# Nanobody replacements against PilP

The target is the type IV pilus assembly protein PilP from Rhodobacterales, possibly just one domain of it. The binder is a 117-residue nanobody. All structures and binding effects here are computed, and none is measured.

Target sequence: MAESQTPKNVADTATIRAEIDLRRLSLLGVMGTEENPSALLRLPSGETAKVEPGTQVGRQVVAAIDDRGLALADHTGRTTWIQMPETRRGS

Starting nanobody: QVQLAESGGGLVQPGGSLRLSCSASGGIDLGPYVGWYRQAPGKQRELVASITKGSDPKTNYADSVKGRFTISRDNVEKRVYLEMNNLKPEDTAVYYCNAFIDRREYWGQGTQVTVSS

Predicted complex (target, then binder):
Amino acid sequence: MAESQTPKNVADTATIRAEIDLRRLSLLGVMGTEENPSALLRLPSGETAKVEPGTQVGRQVVAAIDDRGLALADHTGRTTWIQMPETRRGS
Amino acid sequence: QVQLAESGGGLVQPGGSLRLSCSASGGIDLGPYVGWYRQAPGKQRELVASITKGSDPKTNYADSVKGRFTISRDNVEKRVYLEMNNLKPEDTAVYYCNAFIDRREYWGQGTQVTVSS
């Protein structure tokens, strides 16, 4: 589990892995390099989590991150894209 | 236009092994996250294994294949492999490669794996 961002304690990590209403997630920013991209998400709880490709978010996994958005895939391969807000954020 | 291609499927006896391969047309990189999915007749498609790009790639496996399947990535050949060992009849399915390249999602046509019982 060394790759996941653990902000403060185990409870925060468990929250990012629990069932989450994807409609309440917000993409706050994209960062890192093209080879190692990451993003900041605001969870429904209001907390911020840093994610990267392969990070589990609820019952989804982060499949792609670029400067325009972040893709979440479920266990069947259905993809939900979360877009950057009206203003583009550089990576 | 980018197309993904799977290979390595076939008919095998229970306990046998197969190695699936996935690549993109034009020999381009498969992107930051590649997944192998499978779909058996009358069943919902399911993730089998996934792998990330980078110097320290992360892998994930469905519980039903842990310890039997290994996903790997060759950054020089720009291929992703699924090594399947100790195959069981319940592994019979069409296996699909899924990748995200330049923000676009791609699926291969699928390769049939049949484990005869």

Numbering is sequential along each chain and follows no antibody scheme. The site is a set of target strands and neighbouring loops, where small residues such as G54, A63 and A64 lie among charged ones such as E52, D66 and R68. The nanobody meets it with all three CDRs, while its framework rests on target H75, T76 and G77. Each mutant is built from the incumbent, the best design so far, and compared with it.

## Y33D in CDR1

Where Y33D is made, predicted affinity falls sharply. The binder's Y33 lies against target G54, V61 and A63, whereas the aspartate mutant has no reliable pose. This small, mostly nonpolar patch probably suits a flat ring much better than a short, charged side chain. Y33 stays.

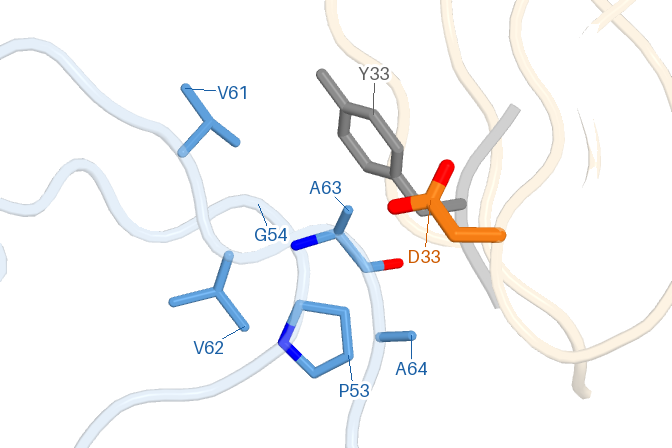
Y33D near target G54, V61 and A63, with the old side chain gray, the new one orange and target residues blue. These views use one predicted model apiece and draw its polar contacts as dashes; a bond that most other predictions lack is treated as absent in the text.

## S55R in CDR2

S55R against the incumbent is a tie in predicted binding. Neither serine nor arginine keeps up a contact with the target, so the added charge seems to have no partner. S55 is retained.

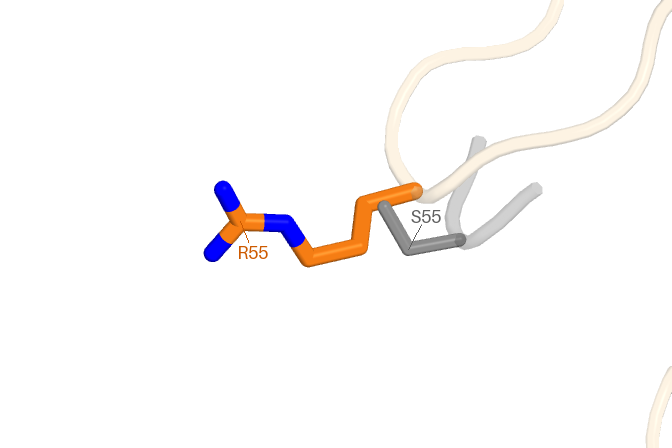
S55R, with no target residue close enough to draw.

## D102R in CDR3

Against the incumbent, D102R likely wins on predicted binding. Neither residue touches the target consistently, so contacts do not explain the gain. Reversing the charge could help at a distance from acidic target residues such as D66, but that is conjecture. R102 is carried forward.

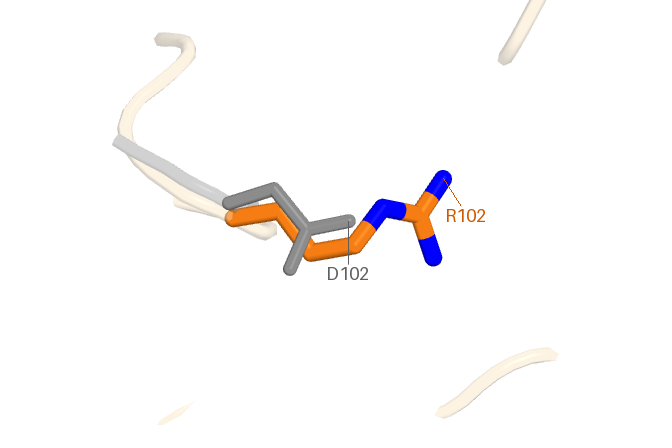
D102R, with no target residue within drawing range.

## R103S in CDR3

If R103S is tested, it is expected to come out ahead of the incumbent. The binder's R103 forms a salt bridge with target D66 but also presses against target R68, a like charge. Serine hydrogen-bonds to D66 and sits against D66 and target W81, while the binder's F100 gains contact with target A71. Keeping a polar link without the repulsion may be worth more than the salt bridge. S103 joins the incumbent.

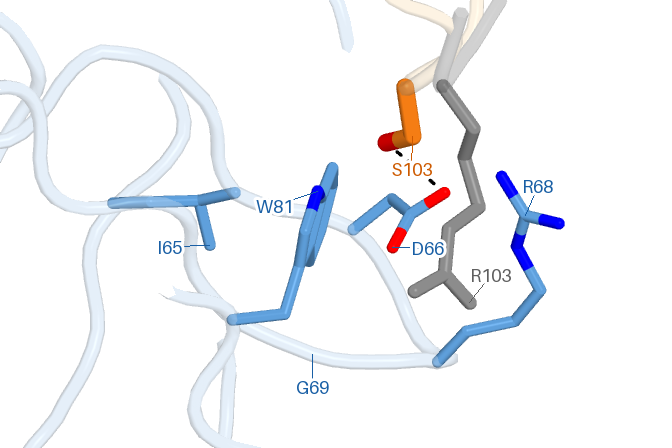
R103S beside target D66, R68 and W81.

## S103Y in CDR3

Where S103Y is made, modelled affinity is preserved. Tyrosine gives up serine's hydrogen bond to target D66 and makes one to the backbone of target R68, with its ring against D66, R68 and W81. The exchange appears roughly even, and S103 stays.

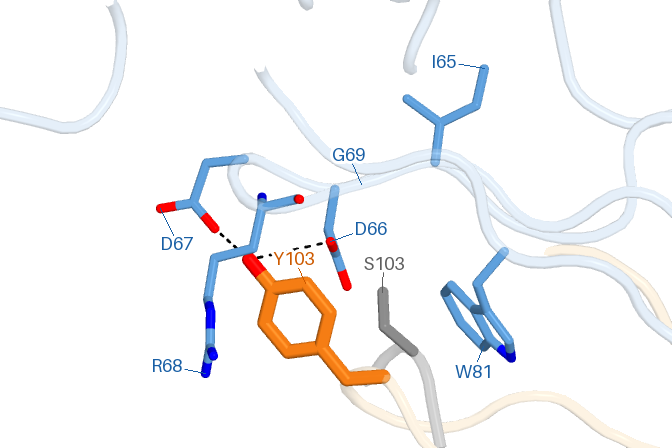
S103Y among target D66, R68 and W81.

## R104V in CDR3

Between R104V and the incumbent, the predicted binding advantage goes to the mutant. Neither side chain has a lasting target contact, and the binder even loses the contacts of F100 with target A71 and of S103 with target W81. The interface thus offers no direct explanation, though removing a positive charge near target R68 might help. V104 is carried forward.

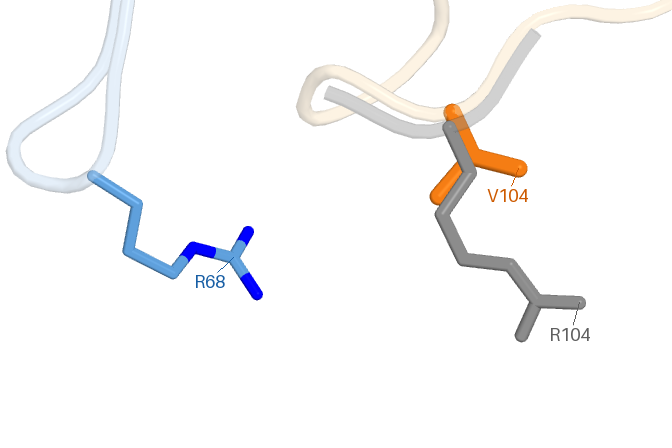
R104V with target R68.

## S55R with the revised CDR3

Against an incumbent now carrying R102, S103 and V104, S55R likely ties on computed binding. The binder's position 55 still has no stable partner on the target with either side chain, and serine remains.

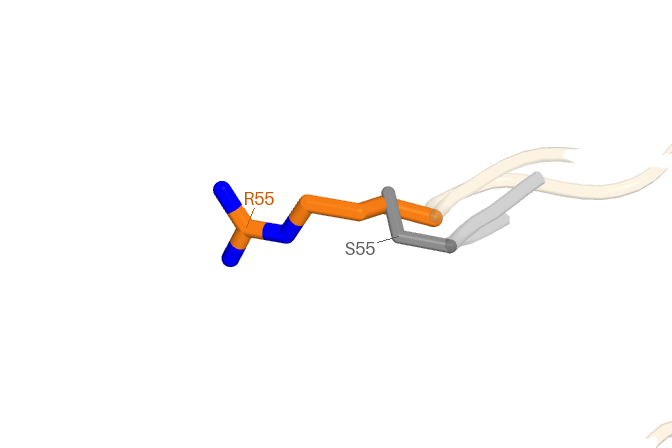
S55R, with no target residue near enough to show.

## E105L in CDR3

If E105L is tested, it is predicted to finish behind the incumbent. The binder's E105 hydrogen-bonds to target T79. Leucine cannot do so and only grazes target G77 and T79. The binder's F100 regains target A71, but that apparently does not make up for the missing polar bond. E105 is kept.

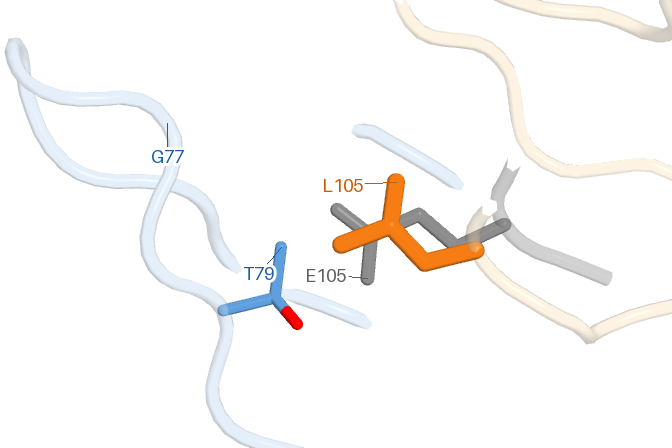
E105L next to target G77 and T79.

## Y33N in CDR1

Where Y33N is made, computed affinity drops steeply. Asparagine keeps contact with target A63 but loses G54 and V61, although the binder's T52 picks up target P53. Since asparagine is neutral, charge alone is unlikely to explain the earlier aspartate result. Both replacements remove the ring that covers the patch. Y33 stays.

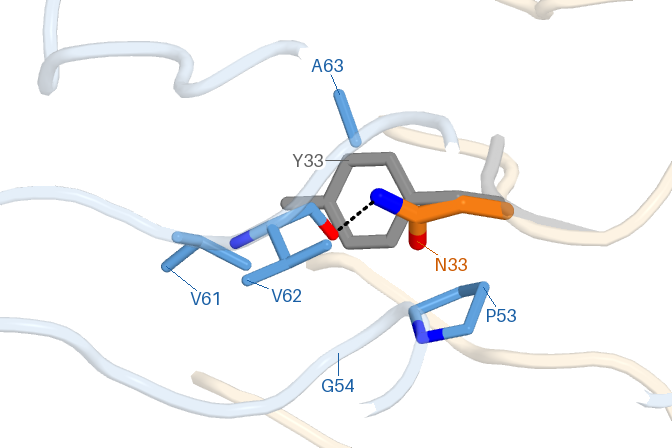
Y33N facing target G54, V61 and A63.

## Y33D with the revised CDR3

Between Y33D and the present incumbent, predicted binding favors the incumbent by a wide margin. With tyrosine gone from target G54, V61 and A63, the binder again has no dependable pose. The improved CDR3 does not appear to compensate, and Y33 is retained.

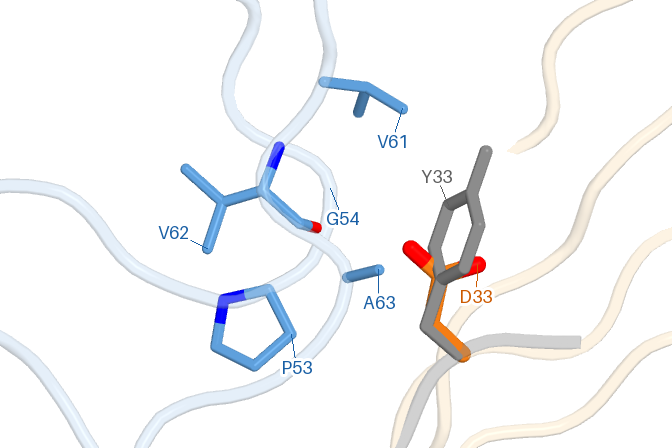
Y33D laid onto the earlier design's pose, near target G54, V61 and A63.

## S103D in CDR3

Against the incumbent, S103D likely loses heavily on predicted binding. Serine's hydroxyl hydrogen-bonds to target D66. Aspartate still touches D66 but loses that bond and brings one negative charge up to another. Repulsion is the probable cause, and S103 remains.

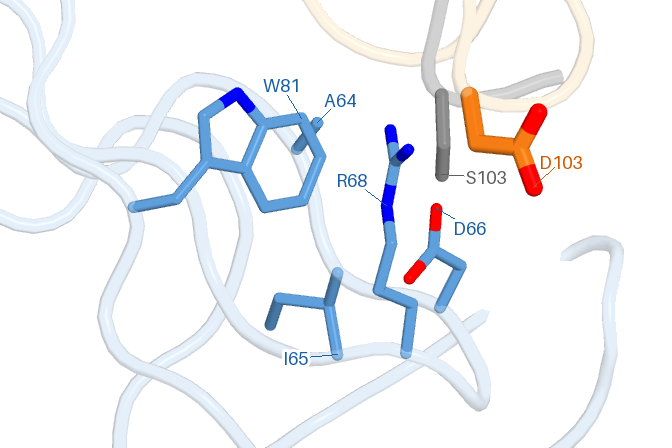
S103D with target D66, R68 and W81.

## P32L in CDR1

If P32L is tested, it is expected to come out ahead of the incumbent. The binder's proline touches only target P53. Leucine keeps that contact and extends to target E35 and P37. Its branched hydrocarbon side chain suits the proline rings, so the gain plausibly comes from better nonpolar packing. L32 is carried forward.

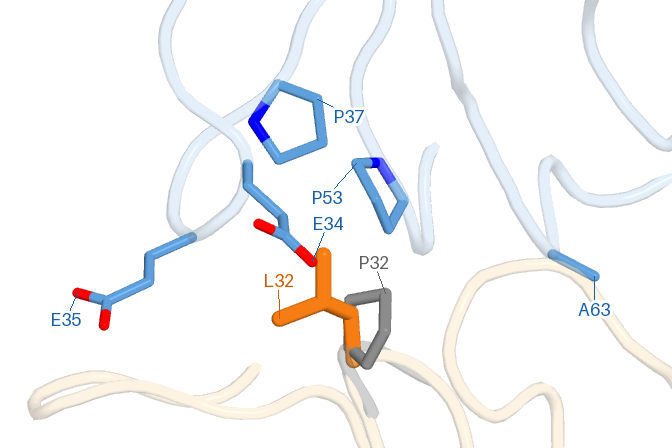
P32L near target E35, P37 and P53.

## S55R with L32

Where S55R is made alongside L32, predicted affinity holds about steady. The change in CDR1 gives neither serine nor arginine a regular target contact at the binder's position 55. The incumbent is unchanged.

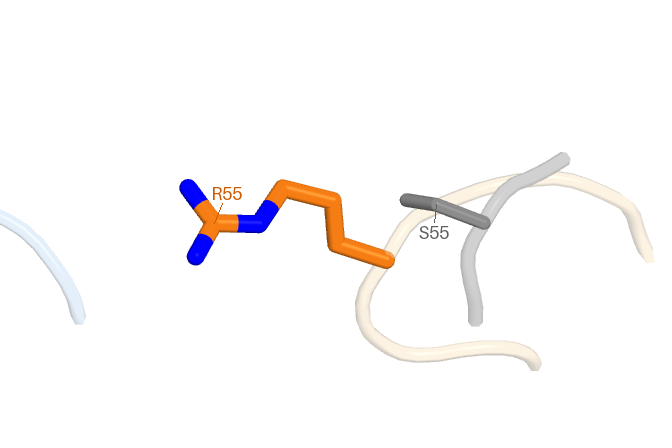
S55R, with no target residue in range to be drawn.

## S103K in CDR3

Between S103K and the incumbent, the advantage in modelled binding goes to the incumbent. In this background, serine touches target W81 again and still hydrogen-bonds to target D66. Lysine lies against D66, R68 and W81, and the binder's F100 also reaches W81. However, the hydrogen bond is gone and a positive charge sits near R68, as it did with arginine. Those costs probably outweigh the added packing, and S103 stays.

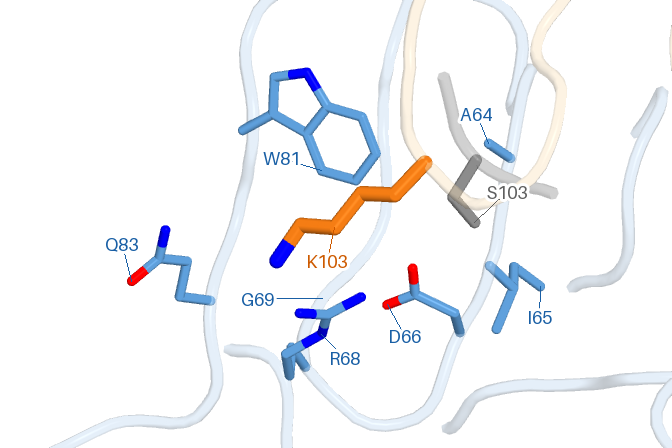
S103K among target D66, R68 and W81.

## S103Y with L32 and V104

Against this incumbent, S103Y likely loses on predicted binding. Tyrosine rests on target D66 and R68 but lacks serine's hydrogen bond to D66 and its contact with target W81, which the binder's F100 now touches. The bond to the R68 backbone, present when this replacement tied, is also missing, which may explain the different outcome. S103 is kept.

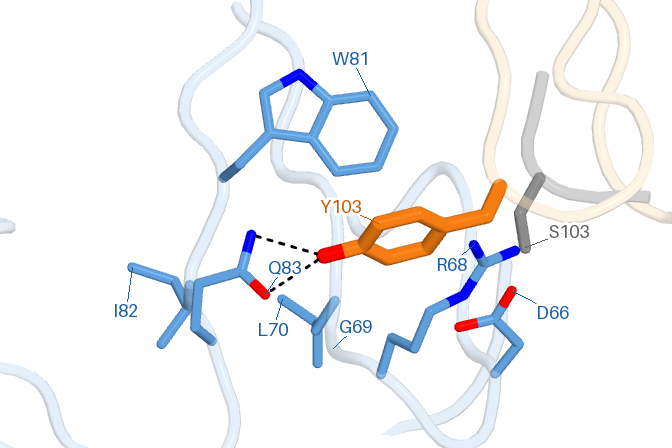
S103Y beside target D66, R68 and W81.

## L32W in CDR1

If L32W is tested, it is predicted to land far behind the incumbent. Tryptophan keeps leucine's contacts with target E35, P37 and P53, adds N36, and hydrogen-bonds to the backbone of target E34 and E35. These richer contacts do not account for the loss. The bulky ring may fit only by straining CDR1 or the target loop. L32 remains.

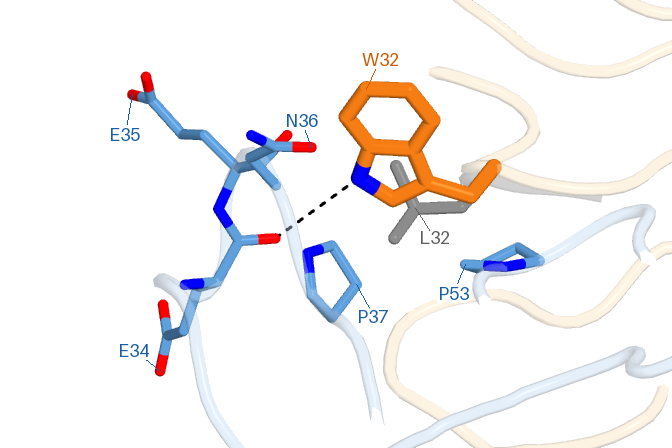
L32W against target E34, E35, N36, P37 and P53.

## F100E in CDR3

Where F100E is made, expected affinity plunges. The binder's F100 covers target A63, A64 and T79, and with glutamate no trustworthy pose emerges. The methyl groups of this patch suit a hydrophobic ring and probably do little to offset the cost of burying a charge. F100 stays.

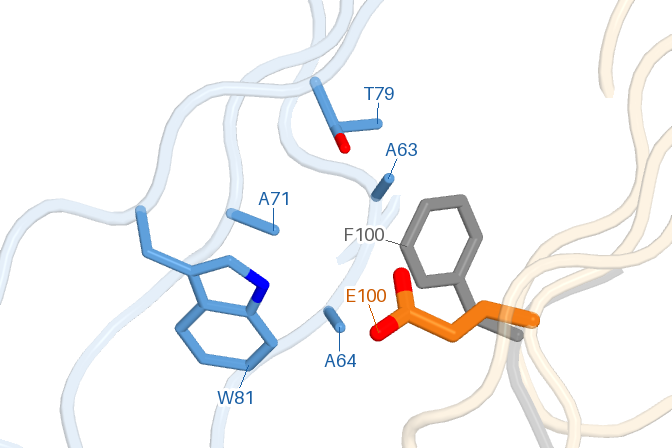
F100E over target A63, A64 and T79.

## D56N in CDR2

D56N against the incumbent is a draw in predicted binding. Neither residue holds a target contact, and removing the binder's negative charge here has no evident effect. D56 is retained.

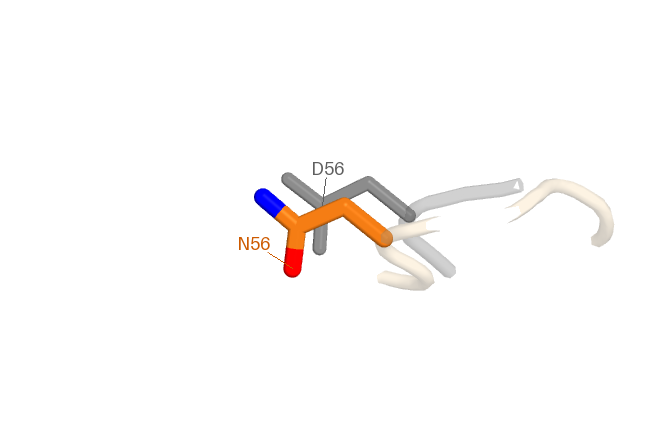
D56N, with no target residue close enough to appear.

## K58T in CDR2

Against the incumbent, K58T likely ties on modelled binding. The binder's K58 lies against target E52, forms a salt bridge with it and hydrogen-bonds to target T55. Threonine loses all of this and merely brushes target G54. The tie suggests that these polar links add little overall, perhaps because water serves the same groups nearly as well. K58 is kept.

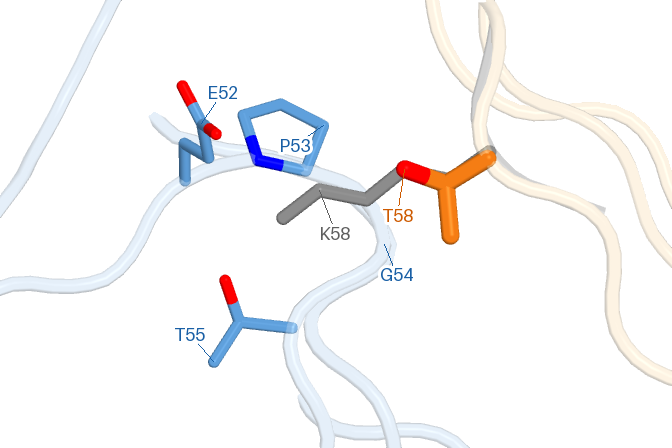
K58T near target E52, G54 and T55.

## The resulting design

The best design overall carries P32L, D102R, R103S and R104V. It is predicted to bind far better than the starting nanobody, and its interface is modelled with confidence.

Final nanobody: QVQLAESGGGLVQPGGSLRLSCSASGGIDLGLYVGWYRQAPGKQRELVASITKGSDPKTNYADSVKGRFTISRDNVEKRVYLEMNNLKPEDTAVYYCNAFIRSVEYWGQGTQVTVSS

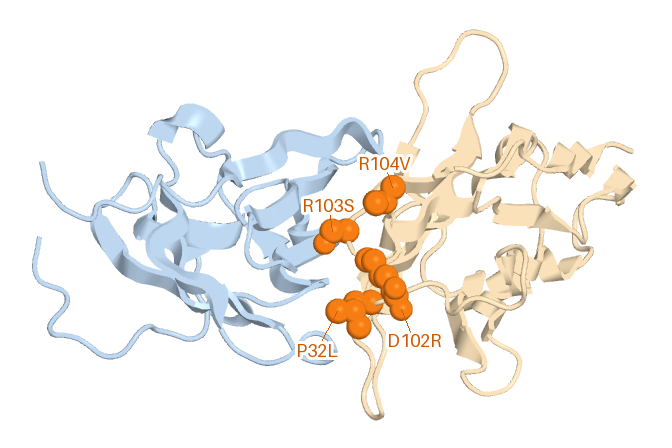
The whole final complex, with the target pale blue, the binder pale orange and side chains that differ from the start shown as orange spheres.

## What PilP wants from a binder

The predictions favor aromatic rings on two largely nonpolar patches: the binder's Y33 on target G54, V61 and A63, and its F100 on target A63, A64 and T79. The polar or charged replacements tried at these positions are all very costly. At binder position 32, a medium-sized hydrophobic side chain is preferred against target P37 and P53, with leucine ahead of proline and far ahead of tryptophan.

Binder position 103 sits by both D66 and R68 of the target and is best served by a small, neutral hydrogen-bond donor such as serine. Either charge is disfavored there, and tyrosine at best breaks even. Position 105 appears to need a hydrogen-bond partner for target T79, which glutamate supplies and leucine does not.

The binder's R102 and V104 are favored without steady contacts, so their basis is uncertain. Its positions 55, 56 and 58 tolerate the replacements tried. Framework residues Y37, Q44, R45, L47 and W107 hold target H75, T76 and G77, partly through backbone hydrogen bonds, but their contribution is untested. Overall, the predictions favor keeping both rings, avoiding like charges near target D66 and R68, and not adding bulk merely to gain contacts.